Redesigning a minibinder against UPF0102 protein COA38_07365

The target was UPF0102 protein COA38_07365, from Bacteroidota.

Target sequence: MYNTNISDEKLSGPSTFSVSSCKPTIMNHIDLGKEGERLAVNLLKTKNHRILHENYRFRRGEIDIISEFENQLIATEVKTRETTVFGPPHCAVSRTKQRQIISVMNSFIEQSQRTEEVRFDVISIVLGKRETKIEHIESAFYPLV

Starting minibinder sequence: MSERLRRRIRQLFYLSKNPDKRFELLEKKEVEENGGSEEFIRELRENFEESKRYYEEHKKELQ

Predicted starting complex, target first:
């Protein structure tokens, strides 16, 4: 069989086939996010949080994790990167993102008729090849104007 | 009254479309779970009204 688009008859070799199957998949942003959220959920569980929701959505917004701990409801934003940037990870949440999170949390609270105090946390994760750094910032922002 | 509970009451104005109805629910649950002396209920209601006044003043200043 001849493919005139490819003079690569290097491709017809068995070695090409086996090499492609062995290469690790490049992680994309979605894969990093899923791994970060998995690690964050596990961290919160070790801290005795009870996980109520993962990826709770309302309209155009989403909260990564809603949990319960010590008579509080905690909305946690997970920030994950696979970076070589030196220094601590940036944990700030923009005012626009804060308002989205607050709006989604309000929807959860109204639907569930919960009255516990609400806390907004950030879990920041840097995925390295040999180690993972995780920082949990409790009360990262407040629902103020 | 605890500082945590003061924060919960203050949050009503930033996290709810109807803080009055939400406060009624909060008060009911606190009394059911922890008992409610007249003094405690008065403190809850005073804190709610103080939080409402603060919110309304702050909101006006932002215009």
């Amino acid at each position: 069989m001849y493919n005139t688009n490819i003079s690569d008859e290097k491709l017809s070799g068995p070695s090409t086939f086996s090499v492609s199957s062995c290469k690790p998949t490049i992680m994309n942003h979605i894969d990093l996010g899923k791994e970060g959220e998995r690690l964050a959920v596990n961290l919160l569980k070790t801290k005795n949080h009870r996980i109520l929701h993962e990826n709770y959505r309302f309209r155009r917004g989403e909260i990564d994790i809603i949990s319960e701990f010590e008579n509080q409801l905690i909305a946690t934003e997970v920030k994950t990167r696979e970076t070589t940037v030196f220094g601590p990870p940036h944990c700030a949440v923009s005012r626009t993102k804060q308002r989205q999170i607050i709006s989604v949390m309000n929807s959860f609270i109204e639907q569930s008729q919960r009255t516990e105090e609400v806390r907004f946390d950030v879990i920041s994760i840097v995925l390295g090849k040999r180690e993972t750094k995780i920082e949990h910032i409790e009360s990262a922002f407040y629902p103020l104007v | 009254m605890s500082e945590r509970l003061r924060r919960r009451i203050r949050q009503l104005f930033y996290l709810s479309k109807n803080p009055d109805k939400r406060f009624e629910l909060l008060e009911k649950k606190e009394v059911e779970e922890n008992g409610g002396s007249e003094e405690f209920i008065r403190e809850l209601r005073e804190n709610f009204e103080e939080s409402k006044r603060y919110y309304e003043e702050h909101k006006k200043e932002l215009q």

Every structure and every change in binding described here was computed, and none was confirmed by measurement.

The first candidate combined R4Q, S16Y and R22Y, and in silico these swaps lowered affinity for the target. In the binder's first helix, R4 had formed a salt bridge with target E117 and a hydrogen bond to the backbone of E70. Binder S16, in a loop, had grazed target N106 and E110, while R22, in the second helix, had rested against target I109 and E110 and bonded to the backbone of R114. The candidate could not be placed reliably, so no single swap could be blamed. The starting sequence remained the working design.

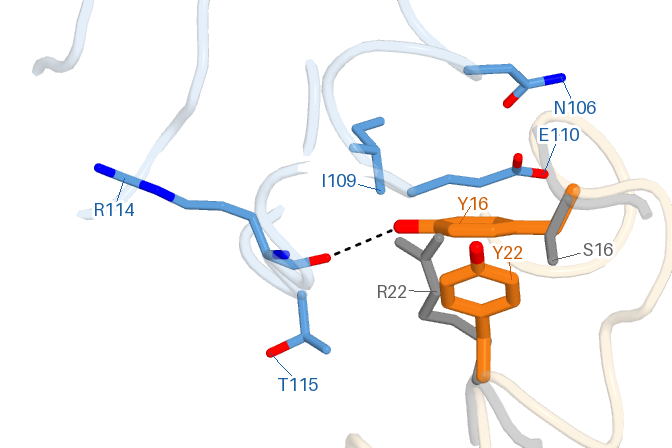
R22Y and S16Y near target N106, I109, E110 and R114, with old side chains in gray, new ones in orange and target residues in blue. These views use one predicted model apiece and draw its polar contacts as dashes; only those that persist from model to model count as bonds in the text.

Following R4E, Y14F and E27V, predicted binding was enhanced. The contacts did not explain this. Binder E4 gave up the arginine's interactions and put a negative charge near target E117, which would ordinarily be unfavorable. Binder F14 lay against target P143 and L144 just as the tyrosine had, and position 27 made no lasting contact in either form. All three swaps entered the working design.

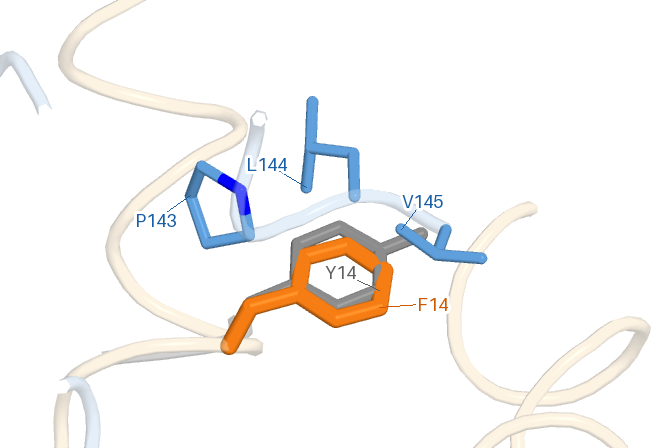
Y14F beside target P143, L144 and V145.

Next came E4R, F14Y and K29R, and the predicted call was reduced binding. Binder R4 recovered its interactions with target E117 and E70, and Y14 still met P143 and L144. In the second helix, R29 reached the backbone of target Q113 and touched T115, as the lysine had. Elsewhere, binder R8 lost a hydrogen bond to target T115. Restoring an attractive salt bridge had not been enough to improve the design, and the swaps were dropped.

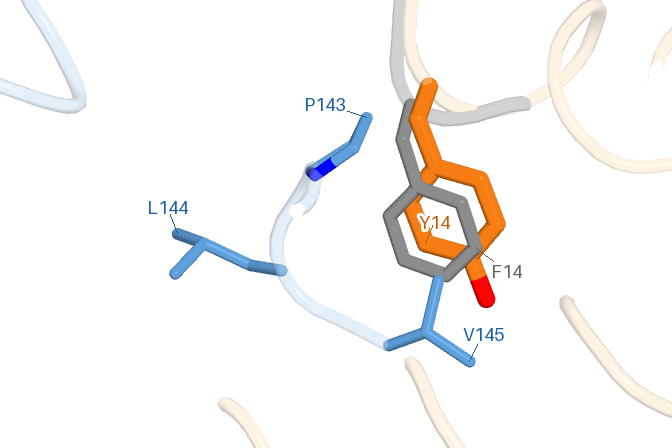
F14Y beside target P143, L144 and V145.

In silico, R10S, Q11K and Y54R together lowered affinity sharply. Binder R10 had leaned on target L144, and Q11 had touched V118 and hydrogen-bonded to its backbone. Binder Y54, in the third helix, had no steady contact. No trustworthy pose emerged. A lysine cannot both donate and accept hydrogen bonds as an amide can, which may have mattered beside the target's strand, but the swaps were not separated, and none was kept.

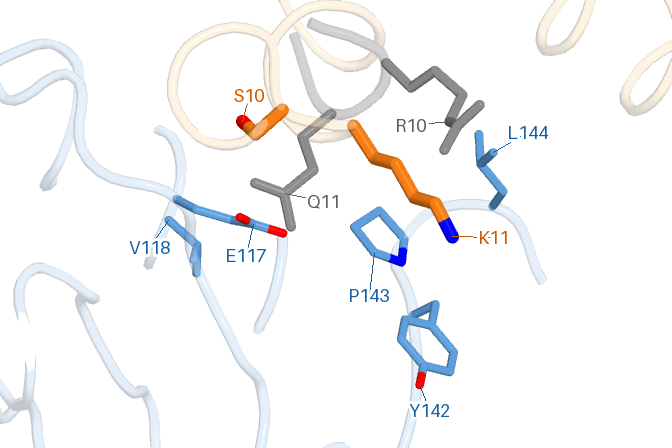
Q11K and R10S near target E117, V118, Y142, P143 and L144.

Following R7H, F14S and L15W, predicted binding was greatly reduced. All three positions lay in the first helix. Binder R7 had paired with target E117, F14 had covered P143 and L144, and L15 had nestled among V118, F120 and P143. The candidate had no dependable pose. Histidine probably made a poor salt-bridge partner, serine offered little nonpolar surface, and tryptophan may have been too large for the leucine's space. The working design stood.

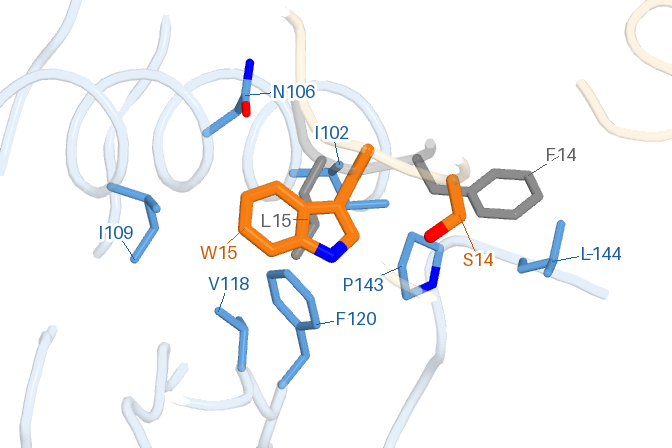
L15W and F14S near target V118, F120, P143 and L144.

For R8K, L15I and L26M, the predicted call was essentially no change in binding. Binder K8 stayed against target E116 and E117 but lost the arginine's hydrogen bonds to T115. Binder I15 kept target F120 and P143 while letting go of V118, and M26 only brushed the T115 that leucine had rested on. These conservative swaps thinned the contacts at no clear cost, but brought no gain and were not adopted.

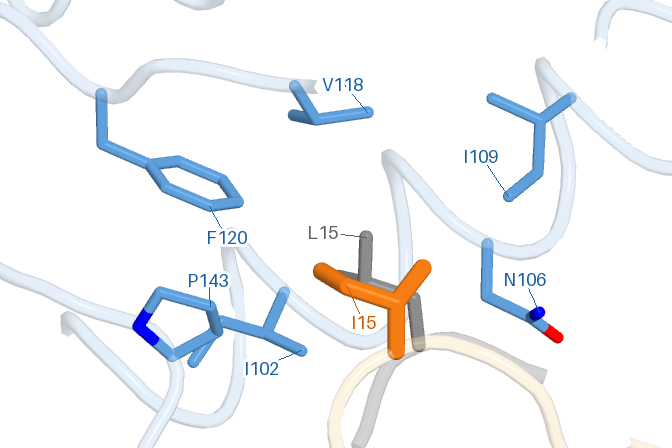
L15I among target I109, V118, F120 and P143.

In silico, R7W alone lowered affinity by a large margin. Binder R7 had lain along target E117 and formed a salt bridge with it, whereas the tryptophan variant found no convincing placement. A long, flexible, positive side chain suits an acidic partner, and a rigid, neutral ring presumably could not stand in for it. R7 stayed.

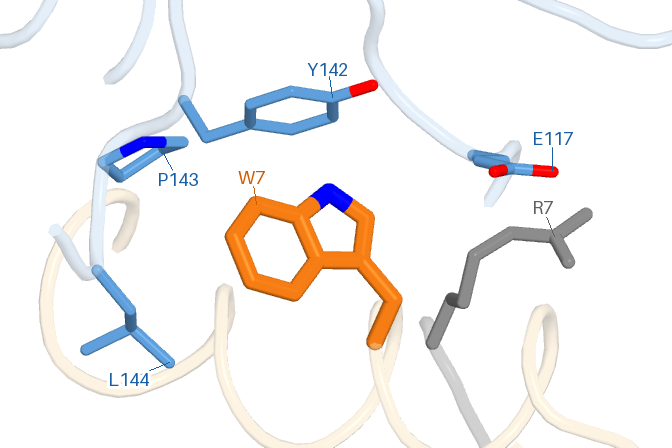
R7W near target E117, Y142, P143 and L144.

Following L12I, F14Y and L62F, predicted binding was enhanced. Binder position 12 had no steady target contact before or after, and Y14 occupied the same patch on target P143 and L144 as the phenylalanine. At the end of the binder's third helix, L62 had just skimmed target R99, while F62 settled against L144. Binder K29 lost touch with target T115. The new nonpolar contact might have helped, though no swap was isolated. F14Y had now appeared in both a better and a worse candidate, suggesting that either ring could serve. All three swaps were carried forward.

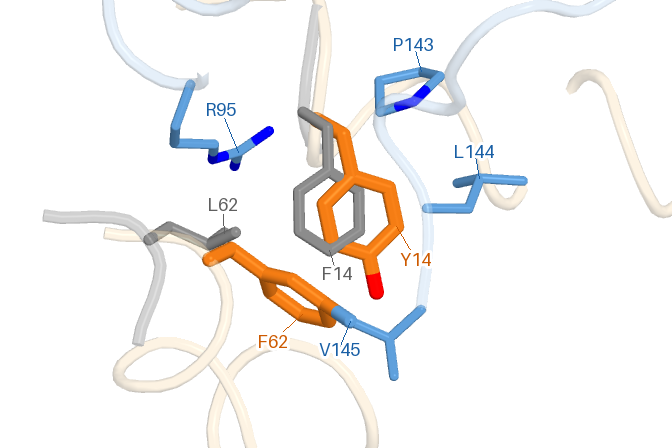
F14Y and L62F with target R95, P143, L144 and V145.

For R22W on its own, the predicted call was enhanced binding. Binder R22 had touched target I109 and hydrogen-bonded to the backbone of R114. The tryptophan gave up both and lay against target T115 instead, while binder S16 gained a hydrogen bond to target N106. The broad ring may have seated the second helix better against the target's loop, letting the nearby serine engage. W22 joined the working design.

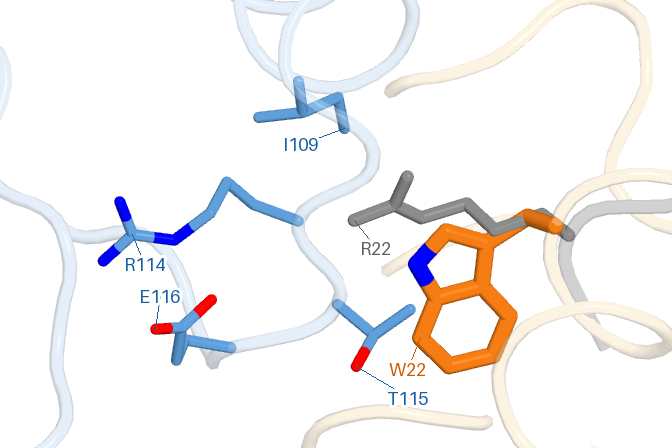
R22W with target I109, R114, T115 and E116.

In silico, S16N lowered affinity steeply. Binder S16 had been hydrogen-bonded to N106 in the target's helix, and with asparagine there the complex could not be modelled with confidence. Asparagine can also form hydrogen bonds, so polarity alone seemed insufficient. The serine's small size or the geometry of its hydroxyl may have mattered, and it was retained.

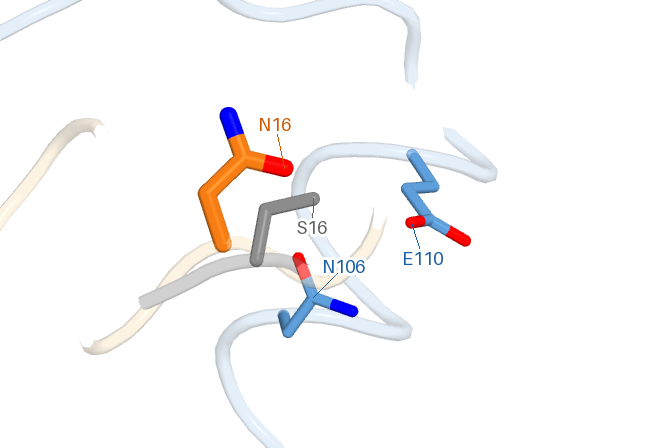
S16N, laid onto the earlier design's pose, near target N106 and E110.

Following K29Y, predicted binding was much reduced. Binder K29 had donated a hydrogen bond to the backbone of target Q113, and the tyrosine variant had no reliable pose. Arginine had made that same bond earlier, so reaching this backbone probably called for a long, flexible donor, which a stiff ring was not. The lysine stayed.

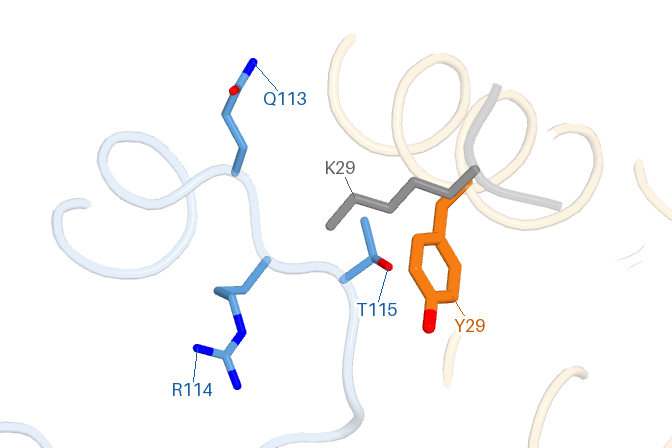
K29Y, laid onto the earlier design's pose, near target Q113, R114 and T115.

When R8K was tried alone, the predicted call was about the same binding. Binder K8 lost the arginine's hydrogen bond to the side chain of target T115, but kept the bond to its backbone and still lay along E116 and E117. Either long, positive residue apparently suited this acidic stretch of loop. The working design kept R8.

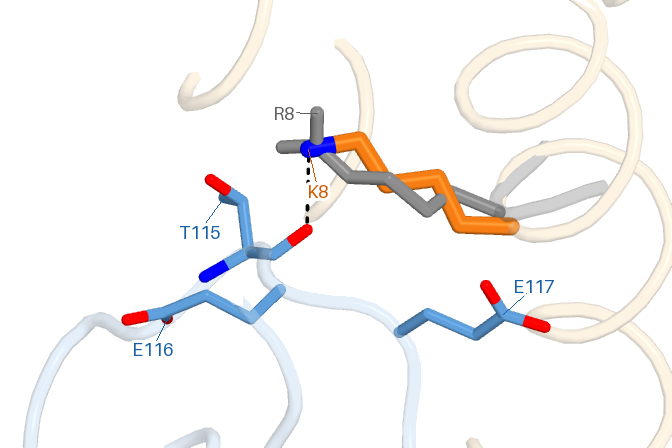
R8K beside target T115, E116 and E117.

In silico, E33K, I41V and N47S did not appreciably alter affinity. Binder position 33 lay in the second helix and positions 41 and 47 in the third, and none held a steady target contact before or after. That distance from the interface probably explained why even a charge reversal was tolerated. The swaps were left behind.

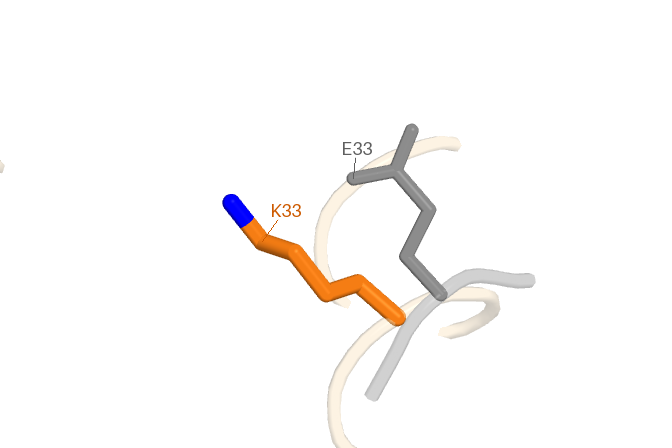
E33K, with no target residue close enough to be drawn.

Following W22L, predicted binding was greatly reduced. Where binder W22 had rested on target T115, the leucine made only glancing contact with I109, R114 and T115. The hydrogen bond from binder S16 to target N106, which had arrived with the tryptophan, left with it. Being hydrophobic was apparently not enough here, and the size and shape of the indole seemed to count. W22 was retained.

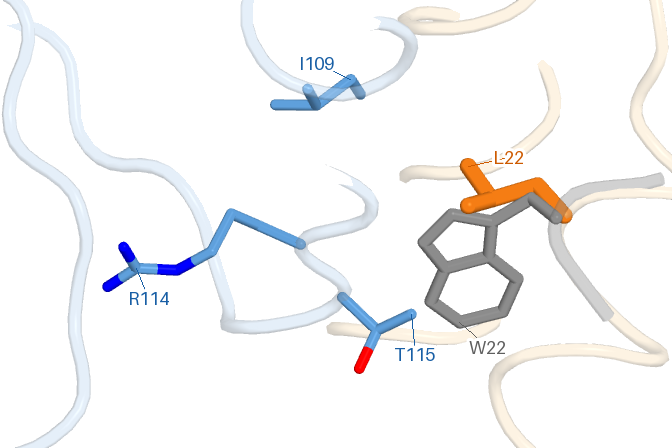
W22L with target I109, R114 and T115.

For Y14R, L15F and W22S, the predicted call was much weaker binding. In the working design, binder Y14 spanned target P143, L144 and V145, L15 met V118, F120 and P143, and W22 covered T115. The candidate could not be positioned with any certainty. It put a charge on a nonpolar patch, enlarged the leucine and removed the indole, any of which could have hurt. It was discarded.

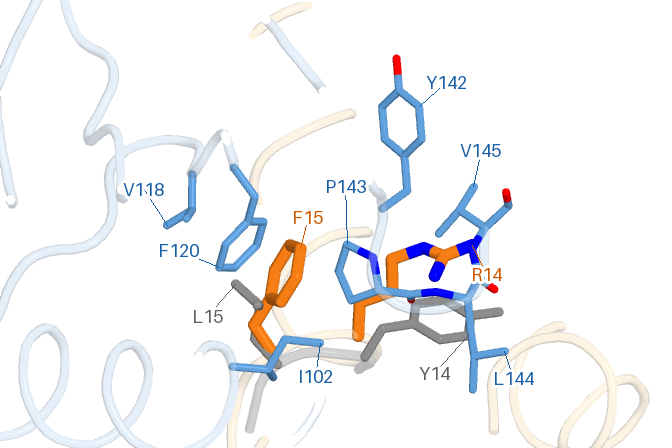
L15F and Y14R, laid onto the earlier design's pose, near target V118, F120, P143, L144 and V145.

In silico, Q11R lowered affinity markedly. Binder Q11 had touched target V118 and bonded to its backbone, whereas the arginine formed a salt bridge with E117 and leaned on Y142. Its neighbors shifted too: binder L15 left target F120 and P143 for I109, and binder R8 lost a hydrogen bond to target T115. The new salt bridge seemed to come at the price of the first helix's fit, and Q11 stayed.

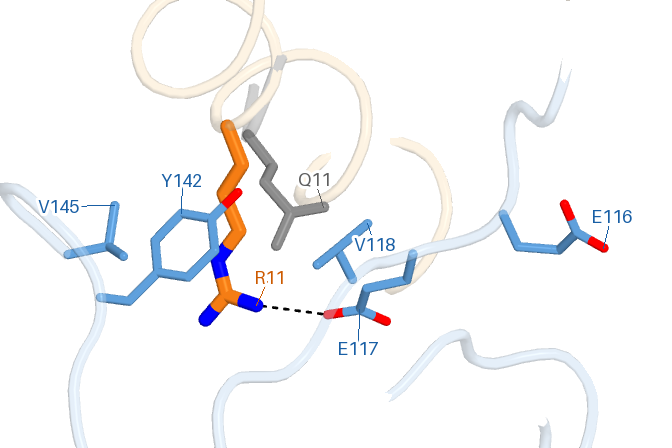
Q11R with target E116, E117, V118 and Y142.

Following R8Y, predicted binding was severely reduced. Binder R8 had hydrogen-bonded to target T115 and run alongside E116 and E117, but the tyrosine variant gave no credible pose. Since lysine had been tolerated, even with those hydrogen bonds missing, the loss of positive charge or flexibility was the likelier cause. The swap was rejected.

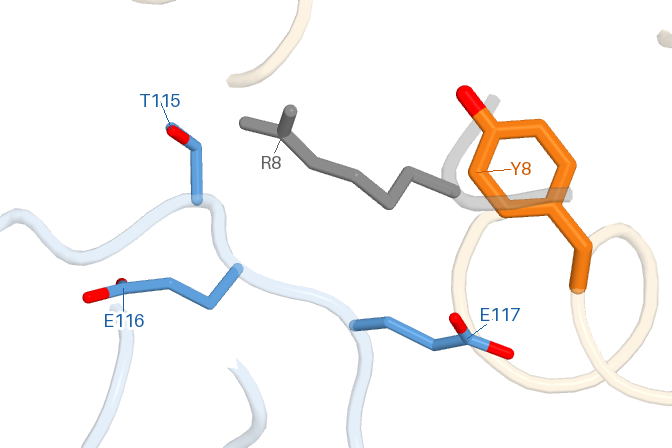
R8Y, laid onto the earlier design's pose, near target T115, E116 and E117.

For Q11L, L15F and W22Y, the predicted call was far weaker binding. A leucine side chain at binder position 11 could not reproduce the glutamine's hydrogen bond to target V118. Phenylalanine may have crowded the space L15 had filled beside target F120 and P143, and tyrosine offered T115 a smaller ring than W22 had. With no reliable pose these remained inferences, and the working design was unchanged.

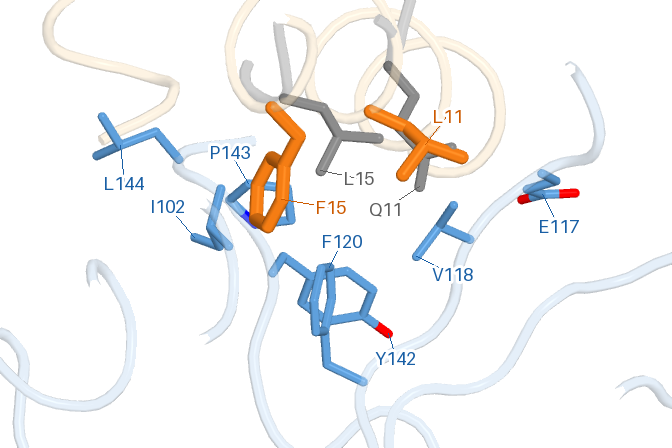
L15F and Q11L, laid onto the earlier design's pose, near target E117, V118, F120 and P143.

In silico, R8A, Y14N and L15V lowered affinity substantially. All three shrank side chains in the binder's first helix: R8 had held the target's loop from T115 to E117, Y14 had covered P143 to V145, and L15 had reached V118, F120 and P143. The model could not settle on a pose, plausibly because so much contact surface vanished together. These swaps were set aside.

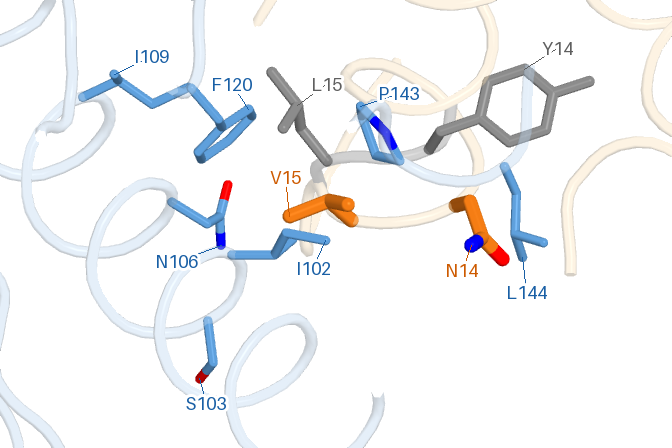
L15V and Y14N, laid onto the earlier design's pose, near target I109, F120, P143 and L144.

The best design overall was the one completed by R22W. It differed from the start by R4E, L12I, R22W, E27V and L62F, with position 14 back at tyrosine. Its modelled interface was confident, and it was predicted to bind far better than the starting design.

Final minibinder sequence: MSEELRRRIRQIFYLSKNPDKWFELLVKKEVEENGGSEEFIRELRENFEESKRYYEEHKKEFQ

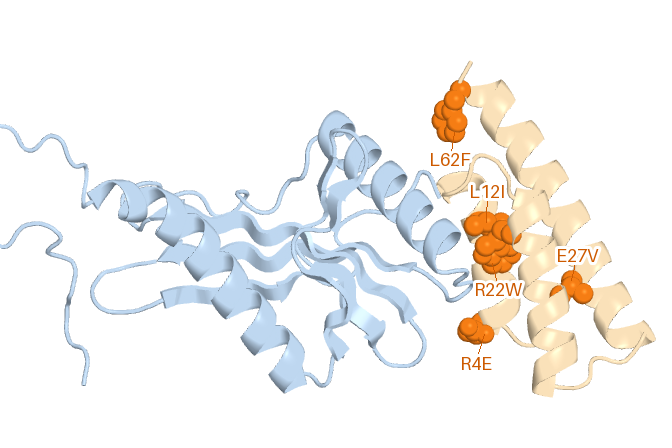
The whole final complex, with the target in pale blue, the binder in pale orange and side chains that differ from the start as orange spheres.

The predictions favored a binder whose first helix offered both charge and nonpolar surface. The target's loop from T115 to E117 was best met by arginine at binder position 7 and arginine or lysine at 8, and an aromatic swap at either fared badly. Glutamine at 11 suited the backbone of target V118, and exchanging it for a salt bridge was unfavorable. The nonpolar patch formed by target V118, F120 and P143 to V145 favored tyrosine or phenylalanine at binder position 14 and leucine or isoleucine at 15. Other residues there appeared only in poor candidates, though always alongside other swaps.

Beyond that helix, the predictions favored a small serine at binder position 16 facing target N106, tryptophan rather than leucine or arginine at 22 against T115, and a flexible lysine rather than tyrosine at 29 for the backbone of Q113. Binder L25 and L26 added nonpolar contact with that same loop. The case for binder E4, I12, V27 and F62 was less certain, since each arrived in a group, and the contact made by F62 was not among those of the final interface. Overall, the predictions argued against trading a well-fitted side chain for extra charge or bulk alone.